# Nanobody substitutions at the surface of SpoIIID

The target is SpoIIID, a transcriptional regulator of sporulation in Bacillota. Its binding site is a largely helical surface that mixes charged and hydrophobic side chains, and the binder is a 125-residue nanobody. Every structure and effect on binding described here comes from computation, not experiment.

Target sequence: MNEVIWKRAIEIGEYIRDTHSTVREAARIFGVSKSTVHKDVTERLPKIRPQLAKLVREILDVNKAERHIRGGEATRRKYQKAT

Starting nanobody: EVQLVESGGGLVQPGGSLTLSCAASGFISSTAAMAWYRQAPGKKRELVAGIIGSIATEYMDSVKGRFTISRDNAKNSVYLQMNSLRAEDTAVYYCATAREPIGTRAFEEEKLDLWGQGTLVTVSS

This is the structural model for those sequences.
Amino acid sequence: MNEVIWKRAIEIGEYIRDTHSTVREAARIFGVSKSTVHKDVTERLPKIRPQLAKLVREILDVNKAERHIRGGEATRRKYQKAT
Amino acid sequence: EVQLVESGGGLVQPGGSLTLSCAASGFISSTAAMAWYRQAPGKKRELVAGIIGSIATEYMDSVKGRFTISRDNAKNSVYLQMNSLRAEDTAVYYCATAREPIGTRAFEEEKLDLWGQGTLVTVSS
């Protein structure tokens, strides 16, 4: 078992919990692929920190839903980044 | 009130090593960015290395392979191991943090709102 990979999954999960980051943003910060982030938080994290994995899943589901809200939300999201 | 205190600077010969330490006097989130910056006389302050958590790291190109940033959240501390030191590494080294997690561009100077006093590193024969 590679402790580095399990520690990475925990730290990615904690980062998403605290920042509400997308998979893409977390991948950039941690220097890994988006698929690695997804695997870390959906496959690895539940095995070692199930409550954190649940919180992270909820955040990722909310982030996905917000991208599909009408065009006004896309503009509002862009405005929030500028501030 | 949180304060950052750097230590470990000094005079060292080229090729030598130093370890810088940065201790925080209060709470800093484990997912908040912490960074080392440096400023040589007459130069702009520049990012040396940054860390989020204990594994998400970034380094300036000229120090990659020579410097290692690490973080011990239990001791509220960040470290910079500097190996193979060169004259151009001479600078005042500053520890800085955002204190709270920031997603995008967390190591940018303007995003780091708490700074230490600095510790001098002189690399000279």
């Amino acid at each position: 078992m590679n402790e580095v990979i399990w520690k990475r999954a925990i730290e990615i999960g904690e980062y998403i919990r605290d920042t509400h980051s997308t998979v893409r943003e977390a991948a950039r910060i941690f220097g890994v692929s988006k698929s690695t982030v997804h695997k870390d938080v959906t496959e690895r994290l539940p095995k070692i920190r199930p409550q954190l994995a649940k919180l992270v899943r909820e955040i990722l589901d909310v982030n996905k839903a917000e991208r599909h809200i009408r065009g006004g939300e896309a503009t509002r999201r862009k405005y929030q980044k500028a501030t | 009130e949180v304060q950052l205190v750097e230590s470990g600077g000094g005079l060292v010969q080229p090729g030598g090593s130093l370890t810088l330490s940065c201790a925080a006097s209060g709470f800093i989130s484990s997912t908040a960015a912490m960074a080392w910056y440096r400023q040589a006389p007459g130069k702009k302050r520049e990012l040396v290395a940054g860390i989020i958590g204990s594994i998400a790291t970034e380094y300036m190109d000229s120090v990659k392979g020579r410097f290692t940033i690490s973080r011990d959240n239990a001791k509220n501390s960040v470290y910079l191991q500097m190996n193979s030191l060169r004259a151009e590494d001479t600078a005042v080294y500053y520890c800085a943090t955002a204190r709270e997690p920031i997603g995008t561009r967390a190591f940018e100077e303007e995003k780091l709102d708490l700074w230490g006093q600095g510790t001098l590193v002189t690399v000279s024969s």

Numbering is sequential along each chain, not by an antibody scheme. At the start, the binder's T31 in CDR1 meets target E14, Y15 and D18. In CDR2, I52, S54, I55 and A56 together cover target K7, R8, E11, Y15, I29 and F30, while P101 in CDR3 rests against target D18. Each candidate is made from the baseline, the best design so far, and all substitutions are in the binder.

## I to Y at position 55

Problem: What is the net predicted effect on binding when the baseline takes I to Y at position 55?

Solution: A large net loss. I55 lies against target K7, R8, E11 and F30, with a backbone hydrogen bond to E11. The tyrosine candidate cannot be placed reliably, perhaps because the ring is too bulky for this space.

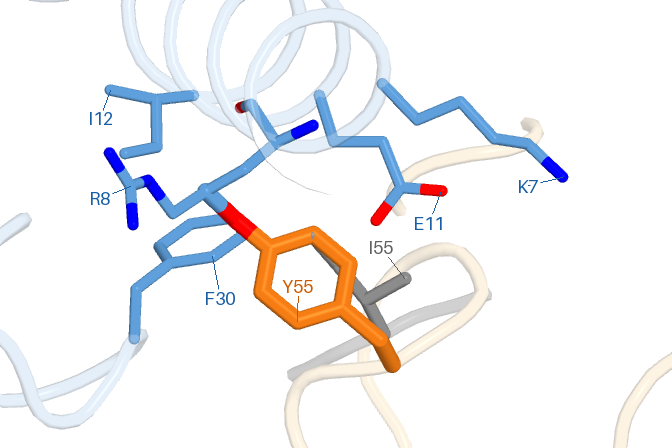
I to Y at position 55 is shown with the old side chain gray, the new one orange, and target K7, R8, E11 and F30 blue. The close-ups each come from a single predicted structure, whose polar contacts are dashed; the text goes by what most predictions agree on, which may be fewer bonds.

## P to N at position 101, I to Y at position 102

Problem: With P to N at position 101 and I to Y at position 102, does the binder gain or lose predicted affinity?

Solution: It loses predicted affinity. In the baseline, P101 leans on target D18 and I102 grazes target T19. The candidate has no dependable bound structure, and neither substitution can be blamed alone.

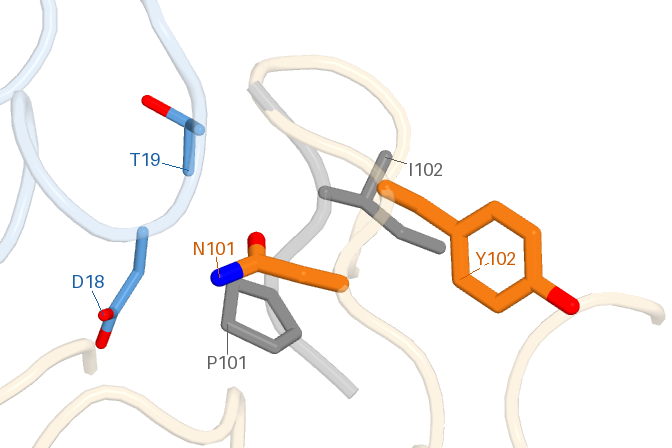
P to N at position 101 and I to Y at position 102 appear with target D18 and T19.

## A to P at position 33, G to R at position 103

Problem: True or false: A to P at position 33 with G to R at position 103 strengthens modelled binding.

Solution: True, modelled binding improves greatly, and this becomes the baseline. G103 only brushes target Y15, T19 and I29. R103 makes a backbone hydrogen bond to Y15, lies along S21 and E25, and forms a salt bridge with E25. Binder I102 also gains a backbone hydrogen bond to Y15. Position 33 in CDR1 has no lasting contact either way. The charge pairing is a plausible cause, but the proline may contribute by shaping its loop.

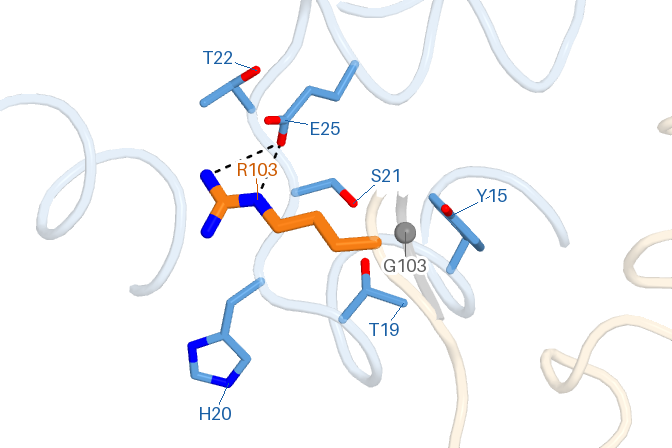
G to R at position 103 appears with target Y15, T19, S21 and E25.

## A to P at position 106

Problem: Does A to P at position 106 give better predicted affinity than the baseline has?

Solution: Yes, predicted affinity is better, and the proline is kept. A106 in CDR3 has no persistent contact, whereas P106 settles against target I29, which binder I52 stops contacting. The nonpolar ring probably suits I29 and may also stiffen the loop.

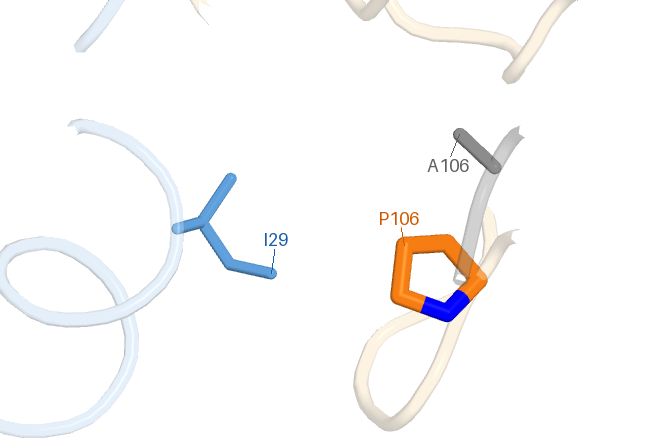
A to P at position 106 appears with target I29.

## S to T at position 54, D to E at position 113

Problem: What is the computed effect on binding of S to T at position 54 with D to E at position 113?

Solution: Positive. Both are carried forward. T54 keeps serine's side-chain and backbone hydrogen bonds to target E11 but drops the bond to K7. Position 113 in CDR3 makes no steady contact before or after. The contacts do not explain the gain or assign it to either substitution.

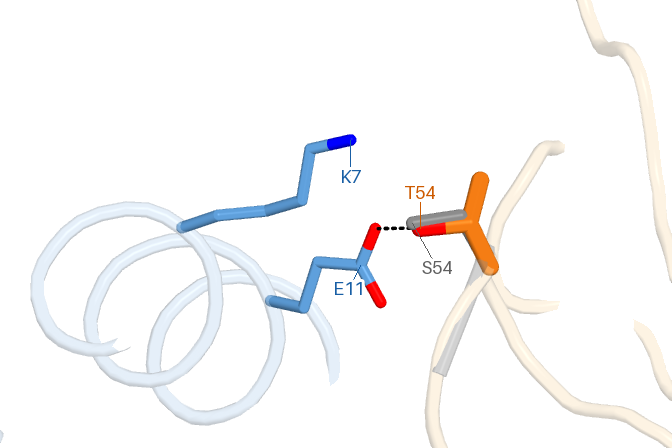
S to T at position 54 appears with target K7 and E11.

## I to V at position 52

Problem: What net effect on binding is expected from I to V at position 52?

Solution: Essentially none, so the baseline keeps isoleucine. Valine preserves the contact with target Y15 and adds I29, while binder T104 meets target E25. Either β-branched side chain seems to fit, and extra contacts need not bring a gain.

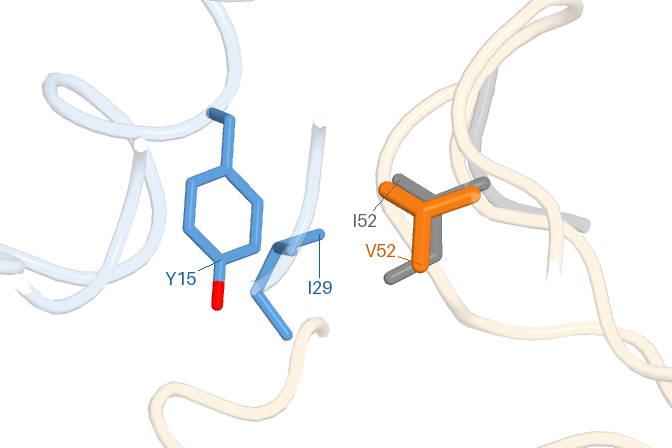
I to V at position 52 appears with target Y15 and I29.

## I to V at position 55, R to P at position 103

Problem: Does the candidate with I to V at position 55 and R to P at position 103 gain or lose modelled affinity?

Solution: It loses modelled affinity. V55 retains isoleucine's contacts and, along with binder T54, now touches target K7. In this baseline, R103 lies against target T19, S21 and E25, bonds to the H20 backbone and pairs with the charge of E25. P103 keeps only the backbone hydrogen bond to target Y15. Losing arginine's reach is the likelier cause, though valine is not tested alone.

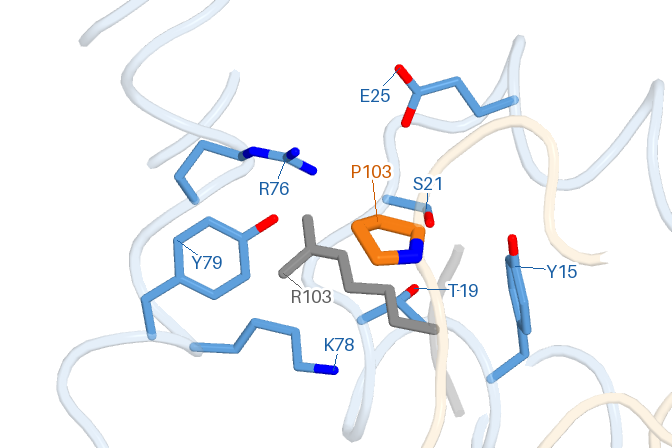
R to P at position 103 appears with target Y15, T19, S21 and E25.

## R to Y at position 103

Problem: True or false: R to Y at position 103 strengthens predicted binding.

Solution: False; predicted binding gets much weaker. Tyrosine still covers target T19, S21 and E25 and adds a hydrogen bond to target R76. However, the E25 salt bridge and the bonds to H20 and Y15 disappear, as does the bond from binder I102 to Y15. Covering the same surface apparently cannot replace this polar network.

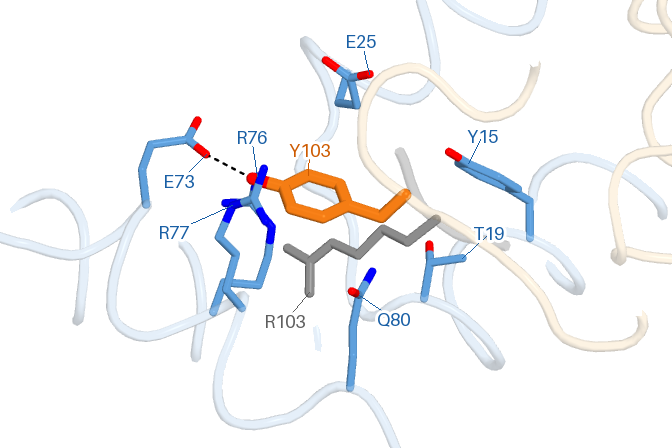
R to Y at position 103 appears with target Y15, T19, E25 and R76.

## I to L at position 52, G to T at position 53

Problem: Does I to L at position 52 with G to T at position 53 improve on the baseline's computed affinity?

Solution: No, computed affinity is far poorer. L52 stays against target Y15. Where glycine only skims target E11, T53 presses on it and forms a hydrogen bond, and binder T54 also closes against it. Yet binder I102 loses its backbone bond to Y15, suggesting that changes in CDR2 can unsettle CDR3.

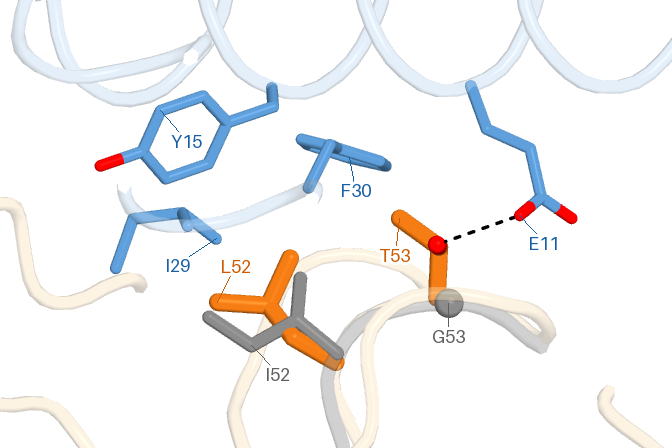
I to L at position 52 and G to T at position 53 appear with target E11, Y15, I29 and F30.

## T to K at position 54, P to R at position 101

Problem: How do T to K at position 54 and P to R at position 101 together affect predicted binding?

Solution: Negative, and strongly so. In the baseline, T54 hydrogen-bonds to target E11 and P101 rests on target D18. Positive charges near these acids look attractive, but no trustworthy bound arrangement emerges, so contacts cannot show which substitution is responsible.

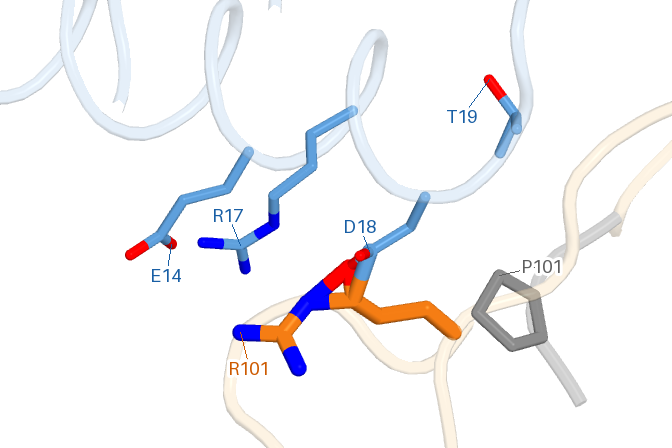
P to R at position 101 appears with target E14, R17, D18 and T19.

## T to K at position 31

Problem: What is the net effect on modelled binding when the baseline takes T to K at position 31?

Solution: A large net loss. T31 sits against target E14 and D18 and hydrogen-bonds to D18. Lysine instead contacts E11 and E14, forming a salt bridge with E14, while binder I52 regains target I29. The new charge pair seems a poor trade for threonine's close fit at D18.

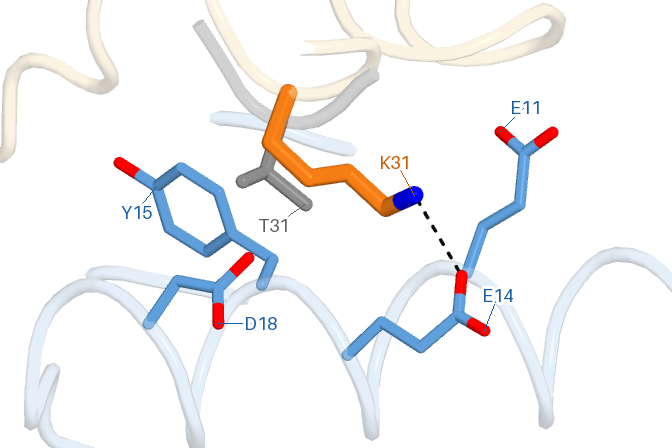
T to K at position 31 appears with target E11, E14, Y15 and D18.

## T to R at position 31, G to Y at position 53

Problem: Is affinity expected to rise or fall with T to R at position 31 and G to Y at position 53?

Solution: It is expected to fall sharply. The substitutions remove the hydroxyl that bonds to target D18 and put a ring where glycine skims target E11. Crowding is plausible, but the candidate's placement is too uncertain to confirm it.

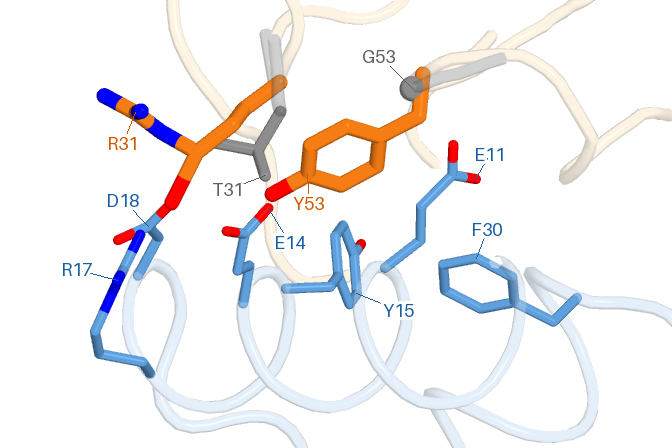
T to R at position 31 and G to Y at position 53 appear with target E11, E14, Y15 and D18.

## P to R at position 101

Problem: True or false: P to R at position 101, on its own, strengthens computed binding.

Solution: False; computed binding is far weaker. Proline contacts only target D18, whereas arginine lies along D18 and T19 and hydrogen-bonds to H20 and the D18 backbone. Binder T104 also gains target E25. These added contacts do not explain the loss; proline's rigidity may help hold CDR3 in shape.

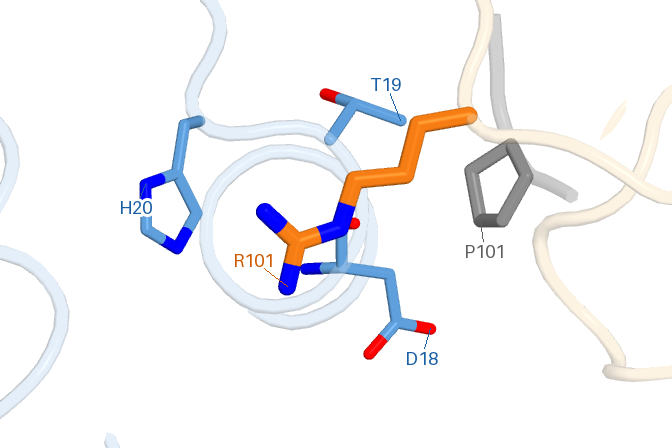
P to R at position 101 appears with target D18, T19 and H20, with the old binder overlaid on the new pose.

## I to L at position 52

Problem: Does I to L at position 52 alone give better predicted affinity than the baseline has?

Solution: No, predicted affinity is much poorer. Leucine still meets target Y15, but binder I55 no longer rests against target E11, and binder I102 loses its backbone bond to Y15. Since valine is tolerated, branching close to the backbone may matter here. Leucine alone could therefore account for the earlier loss alongside T53.

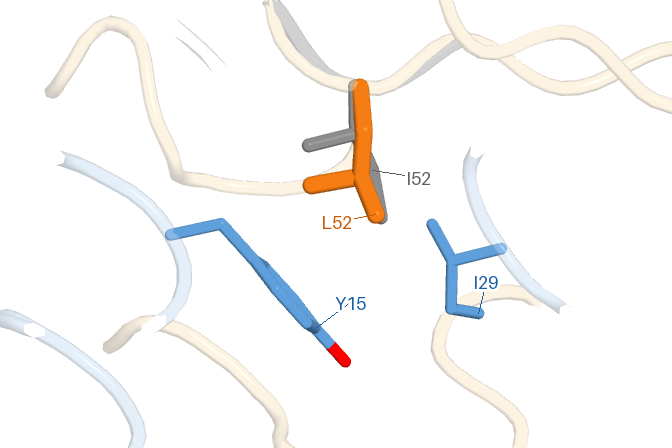
I to L at position 52 appears with target Y15 and I29.

## T to R at position 31, R to P at position 103

Problem: What is the modelled effect on binding of T to R at position 31 with R to P at position 103?

Solution: Negative, by a wide margin. The candidate lacks the side chains that hydrogen-bond to target D18 and pair with target E25, and it cannot be positioned with confidence. Both losses may contribute.

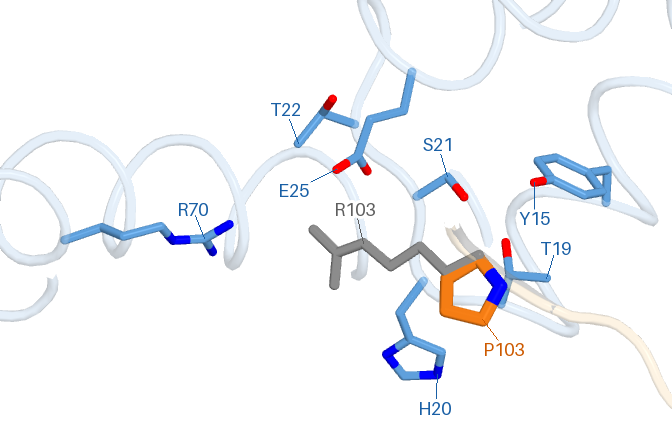
R to P at position 103 appears with target Y15, H20, S21 and E25, with the candidate overlaid on the earlier design's pose.

## I to L at position 52, E to K at position 58

Problem: What net effect on binding is predicted for I to L at position 52 with E to K at position 58?

Solution: A net loss. L52 touches target F30 as well as Y15, binder T104 gains target E25, and binder I55 again stops resting against target E11. The loss is milder than with leucine alone, and the bond from binder I102 to Y15 survives. K58 in CDR2 may soften the penalty indirectly, since neither residue at that position makes a lasting target contact.

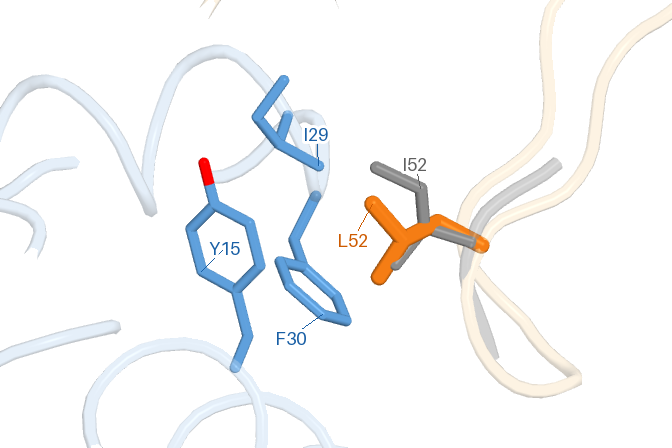
I to L at position 52 appears with target Y15, I29 and F30.

## The resulting design

The best design overall carries A to P at position 33, S to T at position 54, G to R at position 103, A to P at position 106 and D to E at position 113. It is predicted to bind far better than the start, with a confidently modelled interface.

Final nanobody: EVQLVESGGGLVQPGGSLTLSCAASGFISSTAPMAWYRQAPGKKRELVAGIIGTIATEYMDSVKGRFTISRDNAKNSVYLQMNSLRAEDTAVYYCATAREPIRTRPFEEEKLELWGQGTLVTVSS

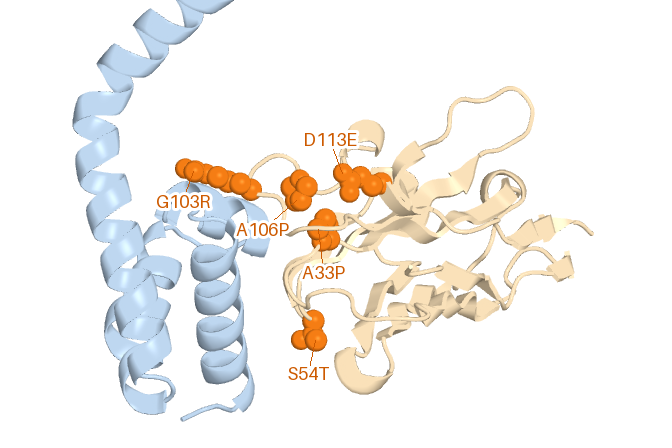
The final complex shows the target in pale blue and the binder in pale orange, with side chains that differ from the start as orange spheres.

## What SpoIIID wants from a binder

In CDR3, the predictions favor a long, positive arginine at position 103 that reaches target E25, with backbone hydrogen bonds from positions 102 and 103 to target Y15. Every candidate seen to lose the bond from I102 fares much worse. Proline is favored at position 101, against target D18, and at position 106, against target I29.

In the other loops, the predictions favor short hydroxyl-bearing side chains facing the target's acids: T31 at D18 and T54 at E11. They also favor compact nonpolar residues, with isoleucine or valine at position 52 against target Y15, and I55 beside target F30. The unvaried A56 completes that patch.

The predictions argue against leucine at position 52, tyrosine at position 55 or 103, and long positive side chains at position 31 or 101. A nearby acid on the target is not reason enough to add a positive charge, especially where it replaces a close hydrogen bond or a proline that may shape the loop.